Designing a minibinder against the replicative DNA helicase of Frischella perrara

Target sequence: MSKSIHSTEVEQAIIGSILINNELIDNTVDLTDDDFYLTQHKIIFSAILNLVNNSKNADIITVLEALTDAQLKSCGGIAYIAELTKIPSTLNFQHYFSILRNYTKARKINTIINYSLKELSNLVFIDVNSSDQLDAKIETDLLNFITNFMKK

Starting binder sequence: SEEEVEKLREELDDLIDELIEQVKEIAEILGGEKREKKAEKIIKKLEKLKDFDPDEETLKILIPKYKEAVKEVKKIIKKLKKKKKKR

In silico complex, binder last:
Amino acid sequence: MSKSIHSTEVEQAIIGSILINNELIDNTVDLTDDDFYLTQHKIIFSAILNLVNNSKNADIITVLEALTDAQLKSCGGIAYIAELTKIPSTLNFQHYFSILRNYTKARKINTIINYSLKELSNLVFIDVNSSDQLDAKIETDLLNFITNFMKK
Amino acid sequence: SEEEVEKLREELDDLIDELIEQVKEIAEILGGEKREKKAEKIIKKLEKLKDFDPDEETLKILIPKYKEAVKEVKKIIKKLKKKKKKR
Repeated sequence: MSKSIHSTEVEQAIIGSILINNELIDNTVDLTDDDFYLTQHKIIFSAILNLVNNSKNADIITVLEALTDAQLKSCGGIAYIAELTKIPSTLNFQHYFSILRNYTKARKINTIINYSLKELSNLVFIDVNSSDQLDAKIETDLLNFITNFMKK
Repeated sequence: SEEEVEKLREELDDLIDELIEQVKEIAEILGGEKREKKAEKIIKKLEKLKDFDPDEETLKILIPKYKEAVKEVKKIIKKLKKKKKKR
């Protein structure tokens, strides 16, 4: 979806590269599941990070053993995790990480804007019962704008 | 290019500043201590947006969204001013 701030391909490349060479995590600063937009990637990466933080090797088998049946179903199962390891060369890892981190920054900015616009809506409607002065048309127009903007 | 990115970052900062002014203006039009305090919190969060350093491609996505937001909030402000005067 073009309205979502992410690249599926970059997320796949990062996870797959780390599965091939766990040391690549050490080349990142504070990479977390928040850096991934897609839920399946959050699940897989959280398992990888937990294994590495406990001084365990993270590969297809250890990740599968670390996931519950519900988590495995949600992330696309063994087939999806195996496909991640077929990604491009790890030589481009730092470039992909830079792109991934820039999407994370963009999502954080977008979240703050959306929150601020929602709070602006609340600002307009605060004390409506005590005021009784707000035009229903203005109220509707503001809610429609915020709803539309947040879907983008 | 470094020059192009800096121009886009300045444009984003200008749009953030305009949103901040629009929040202040809405709070002034509608009044109330509760609204003023909430407006201050919104402004503080908007100021934090200037701490981010997104790349050129992200800026090209975000700037049109901010321009649309500023434009639509401006329409709302005009309607609020009209209703206040009709009283």

Every structure and binding outcome described here came from computation, and none from experiment.

1. The candidate F52G/E72D ranked worse than the starting binder, which remained the parent sequence. The substitutions removed an aromatic ring from a binder loop and shortened an acidic side chain in helix 3. The model could place neither sequence on the target with confidence, so contacts offered no explanation.

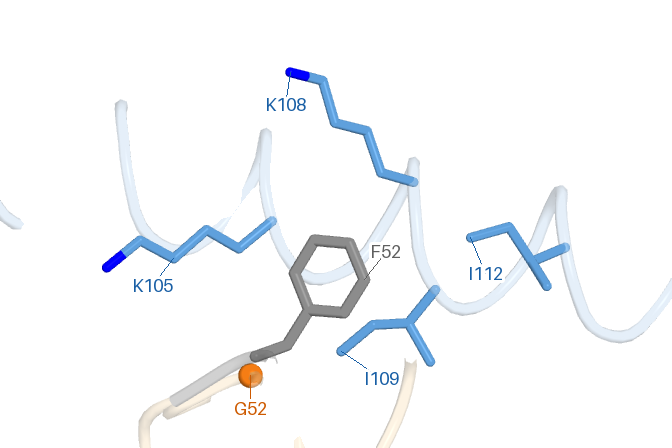
F52G beside target K105, K108, I109 and I112, with the old side chain gray, the new one orange and target residues blue. Here and below, any dashes link polar atoms that lie close in one sampled model; the description keeps to bonds found in a majority of the models.

2. Y66F was predicted to strengthen binding greatly and became the parent sequence. The binder now adopted a confident pose, with F66 in helix 3 resting against target I109 and I113. Only a hydroxyl had been removed, which suggested that these isoleucines preferred a wholly nonpolar ring.

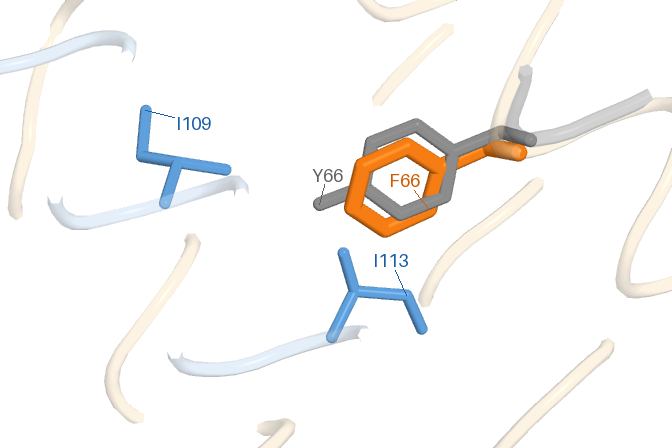
Y66F with target I109 and I113.

3. K65Y ranked far worse and was discarded. In helix 3, the binder's K65 had hydrogen-bonded to target N110, N114 and the backbone of F149, while lying against N110, I113 and F149. With tyrosine, the pose became uncertain. A rigid ring probably could not mimic a flexible chain with a charged donor at its tip.

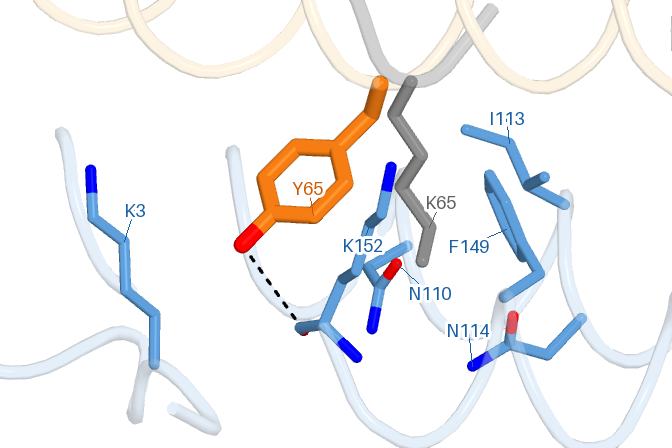
K65Y among target N110, I113, N114 and F149.

4. With A69Y, the model found binding much less likely, and the parent sequence stayed. The small binder alanine in helix 3 had sat against target F149, whereas tyrosine left no reliable pose. There was presumably too little room for a ring where the two surfaces met.

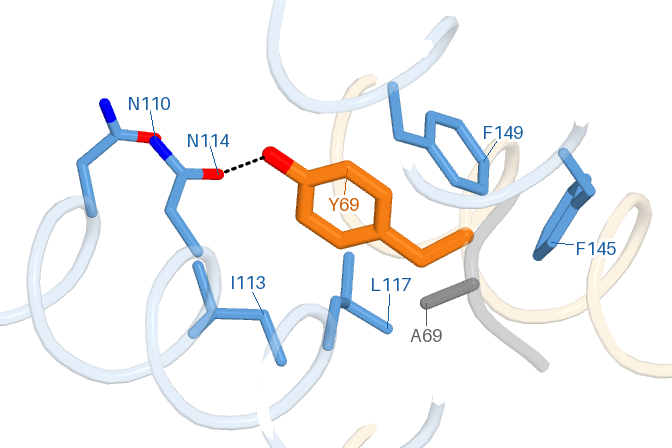
A69Y near target I113, L117, F145 and F149.

5. P54W/I76V was predicted to weaken binding sharply and was dropped. The binder's loop residue P54 had touched target I109, and I76 in helix 3 had touched target L142. No dependable pose remained. Tryptophan may have disrupted the loop, or valine may have been too short, but the pair could not be separated.

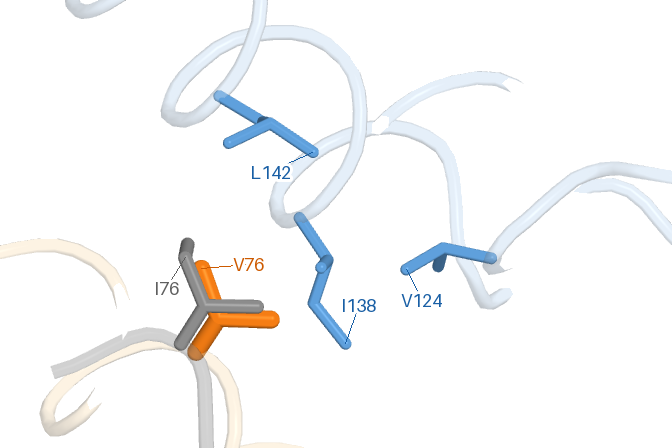
I76V with target V124, I138 and L142.

6. K34R/R35H/E68K ranked far below the parent sequence and was rejected. In binder helix 2, K34 had leaned on target I126, and R35 had hydrogen-bonded to the backbone of target L123 and I126. In helix 3, E68 had formed a salt bridge with target K152. The model could no longer settle on a pose. Histidine's shorter reach and the charge reversal facing K152 were both plausible causes.

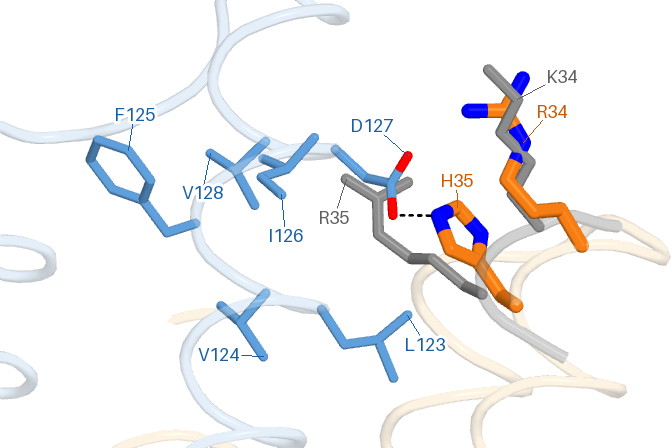
R35H and K34R near target L123, V124, I126 and D127.

7. K65E was predicted to diminish binding greatly, so lysine stayed. As with tyrosine, the pose became uncertain. A carboxylate cannot donate hydrogen bonds as lysine does, which probably made it a poor partner for target N110, N114 and the backbone carbonyl of F149.

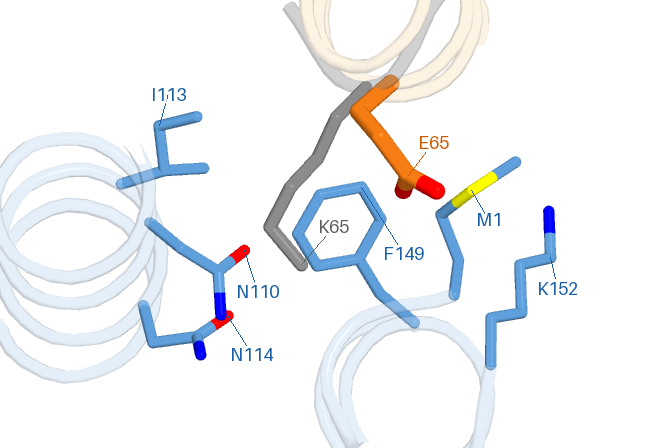
K65E among target N110, I113, N114 and F149.

8. K65R/F66Y ranked much worse and was set aside. A pose survived, but binder R65 retained only the contact with target F149, without lysine's hydrogen bonds. Y66 kept target I113 and lost I109. New contacts from binder A39 to target L123 and binder L80 to target I138 did not compensate. Positive charge alone seemed insufficient to preserve lysine's interactions, although the restored tyrosine could also have caused the decline.

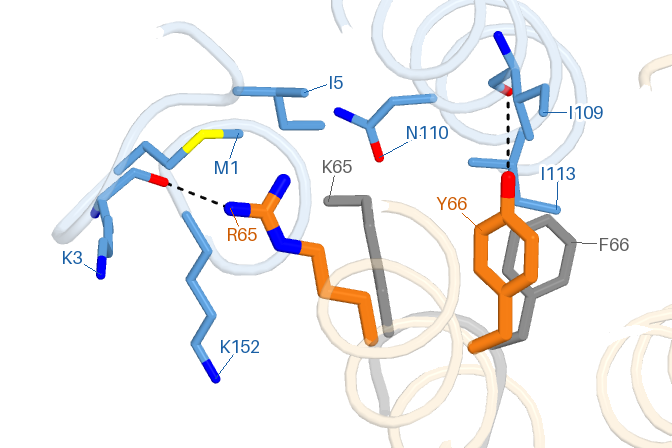
K65R and F66Y with target I109, N110 and I113.

9. T58N/K65Q/K83W, all in helix 3, was less likely to bind, by the model, and was not kept. Binder N58 retained threonine's contact with target A106 and added Y103 and a hydrogen bond to the N102 backbone. W83 traded a salt bridge with target D135 for contacts with Q133 and I138. Q65, however, merely grazed the target, and binder E68 lost its salt bridge with target K152. Losing the lysine 65 hydrogen bonds again seemed the likeliest cost.

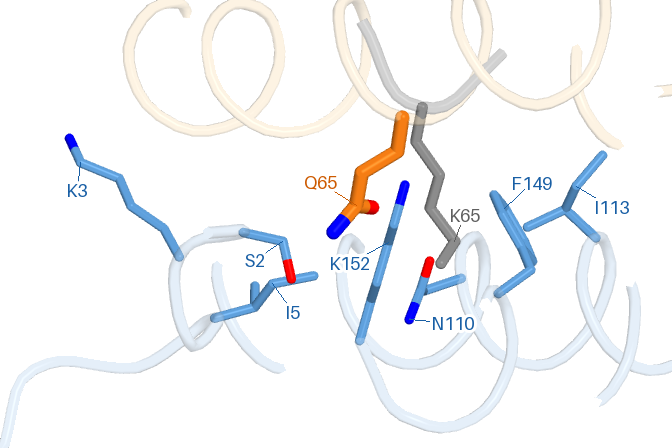
K65Q near target K3, N110 and F149.

10. K38M/E72M/K79Q was predicted to boost binding and became the parent sequence. In binder helix 2, M38 gave up a salt bridge with target E119, kept L123 and I126, and added N122. In helix 3, M72 extended glutamate's contact with target F145 to D141 and L142, while Q79 replaced a salt bridge to target D141 with a hydrogen bond. Binder E57 also gained a hydrogen bond to target Y103. Methionine plausibly suited these largely nonpolar patches better than charged residues, though no substitution was isolated.

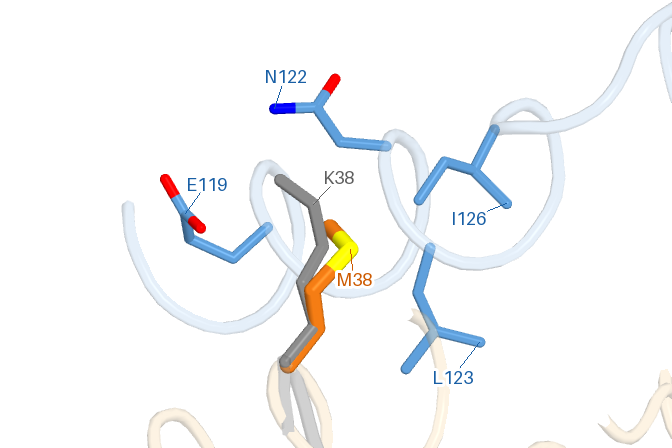
K38M with target E119, N122, L123 and I126.

11. M38K/F52Y/M72A ranked far worse, leaving the parent sequence in place. Binder K38 recovered the salt bridge with target E119 but lost I126. Y52 lost phenylalanine's contact with target I112, and A72 reached only target F145. Binder K65 also slipped away from target I113 and N114. The restored salt bridge apparently could not offset these combined losses.

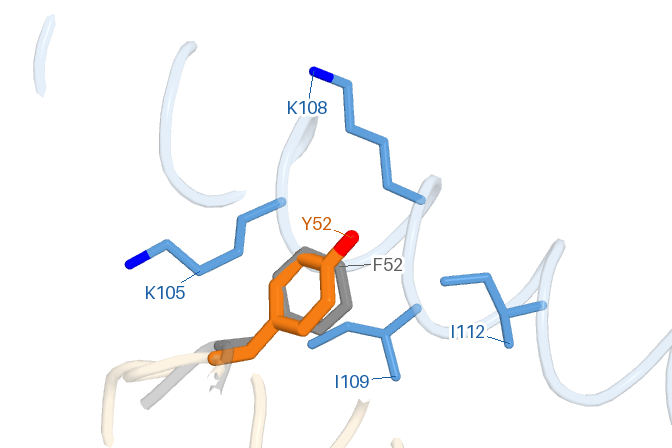
F52Y beside target K105, K108, I109 and I112.

12. For A27I/R35W, the model predicted much weaker binding, and the candidate was discarded. I27 in binder helix 1 reached target L123, where alanine had made no steady contact. W35 still lay against target L123 and I126 but lacked arginine's hydrogen bonds to the backbone of L123 and V124. Binder L30, K34 and M38 also lost contacts. Arginine may have anchored the end of this target helix, though crowding by isoleucine was also possible.

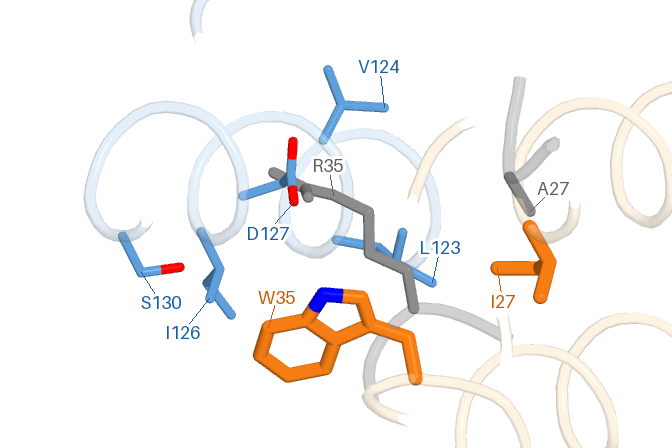
R35W and A27I near target L123, V124 and I126.

13. E57I/F66Y, both in helix 3, ranked worse and was not carried forward. Binder I57 still touched target Y103 but could not form glutamate's hydrogen bond. Y66 once more held target I113 without I109. This fitted the earlier preference for phenylalanine, although the cost could have been shared.

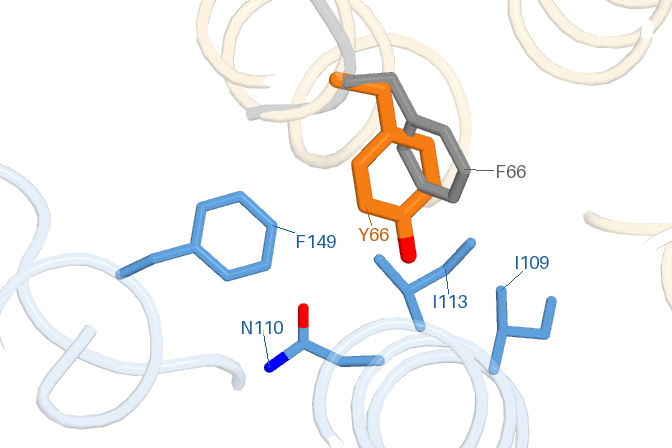
F66Y with target I109 and I113.

14. K45D/K83A left predicted binding about the same, and the parent sequence was retained. In binder helix 2, K45 had rested on target Y115, which D45 only brushed. In helix 3, A83 kept target L134 and lost D135. The hydrogen bond from binder E57 to target Y103 also disappeared. Neither lysine, nor that bond, appeared essential.

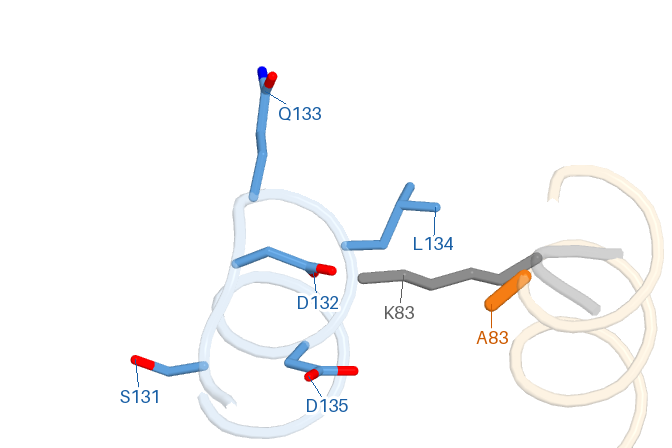
K83A beside target Q133, L134 and D135.

15. L49A/T58N was predicted to strengthen binding and became the parent sequence. In helix 2, binder A49 kept target I112 but lost I109. In helix 3, N58 added target Y103 to A106. Binder K45 gained target I112 and binder P54 gained target K105 and A106, while the E57 hydrogen bond was lost. The smaller alanine may have let its neighbors settle closer. N58 had also appeared in candidate 9, which ranked worse, so its own contribution remained uncertain.

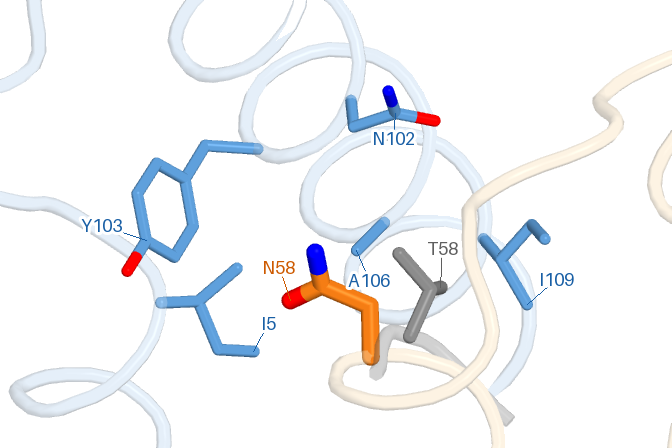
T58N with target N102, Y103 and A106.

16. L12G/L30G/N58Q ranked worse and was dropped. In binder helix 1, the glycines removed L12's faint contact with target I109 and L30's contact with target V124. The longer Q58 added target N102, but binder R35 lost its hydrogen bond to the V124 backbone, and binder K45 and P54 lost recently gained contacts. Glycine tends to destabilize helices, which may have outweighed the gains here and at binder I26 and E68.

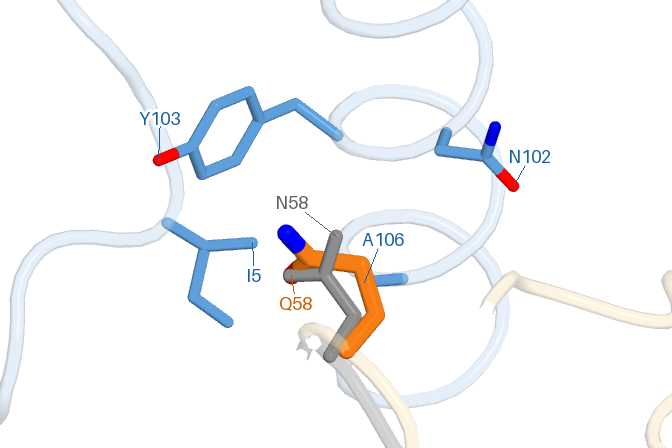
N58Q with target N102, Y103 and A106.

17. M38L made little difference to predicted binding, so methionine stayed. Both binder side chains lay against target N122 and L123, suggesting that either nonpolar residue could serve. A new salt bridge between binder K34 and target D127 brought no evident benefit.

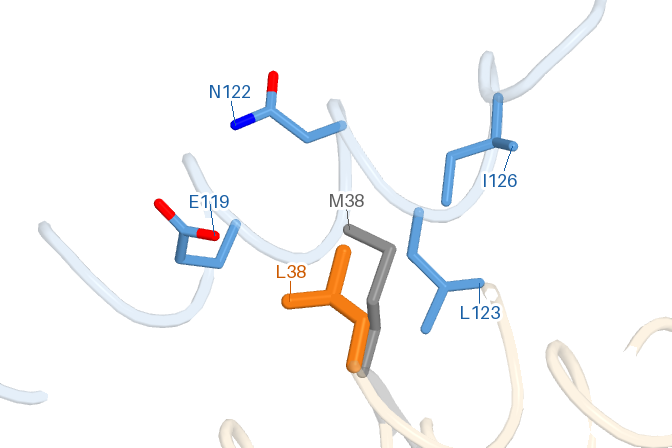
M38L with target E119, N122, L123 and I126.

18. I26W/K48M/L80V ranked about level with the parent sequence, which was kept. In helix 1, binder W26 extended isoleucine's contact with target L120 to V124 and L142. M48 in helix 2, like lysine, only skimmed target I112. V80 in helix 3 met target L134 and I138, where leucine had just brushed I138. The contacts did not explain why this broader packing brought no gain.

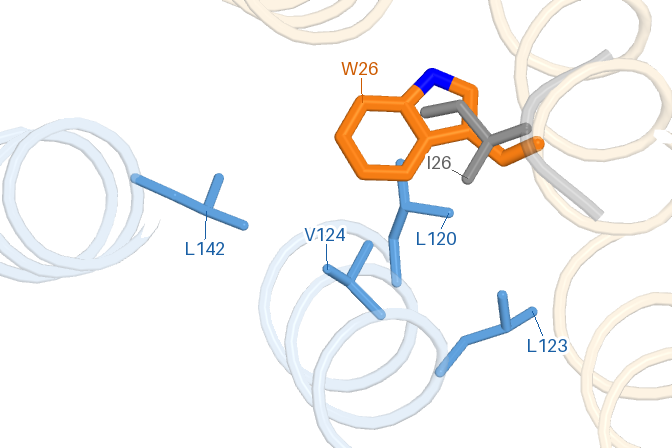
I26W among target L120, L123, V124 and L142.

The best design overall was candidate 15, which carried K38M/L49A/T58N/Y66F/E72M/K79Q and ranked far better than the start, with a confidently predicted interface.

Final binder sequence: SEEEVEKLREELDDLIDELIEQVKEIAEILGGEKREKMAEKIIKKLEKAKDFDPDEENLKILIPKFKEAVKMVKKIIKQLKKKKKKR

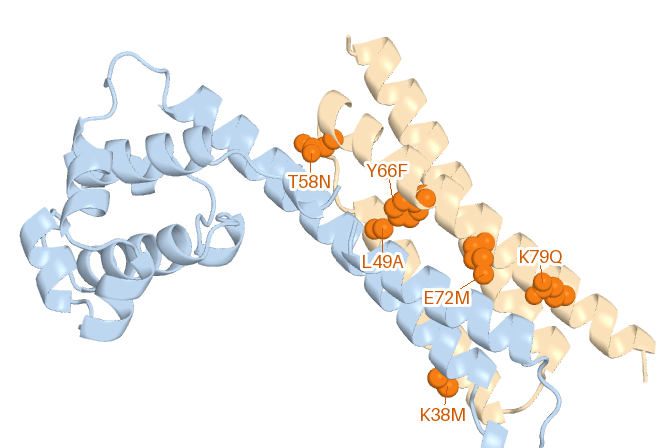
The final complex, with the target pale blue, the binder pale orange and side chains that differ from the start shown as orange spheres.

For this target, the predictions favored a nonpolar helical face held by well-placed hydrogen bonds. Single substitutions gave the clearest evidence, all in binder helix 3: phenylalanine at 66 against target I109 and I113, lysine at 65 bonding to target N110 and N114, and a small residue at 69 against target I113, L117 and F149.

Around that center, the favored binder placed methionine or leucine at 38 against target N122 and L123, M72 on target F145, I76 on target I138 and L142, and F52 and P54 on target I109. Its R35 bonded to the target backbone at L123, V124 and I126, and its E68 paired with target K152. A49, N58 and Q79 also belonged to improving candidates. Apart from the exchange of methionine for leucine, these preferences rested on combined substitutions and were less certain. Binder positions 26, 45, 48, 80 and 83 tolerated the changes in candidates 14 and 18.

The predictions argued against replacing binder K65 and against tyrosine at 66 or 69. More tentatively, they disfavored rings at 35, shrinking 72 and glycines in helix 1. Extra contacts or salt bridges alone did not reliably improve predicted binding.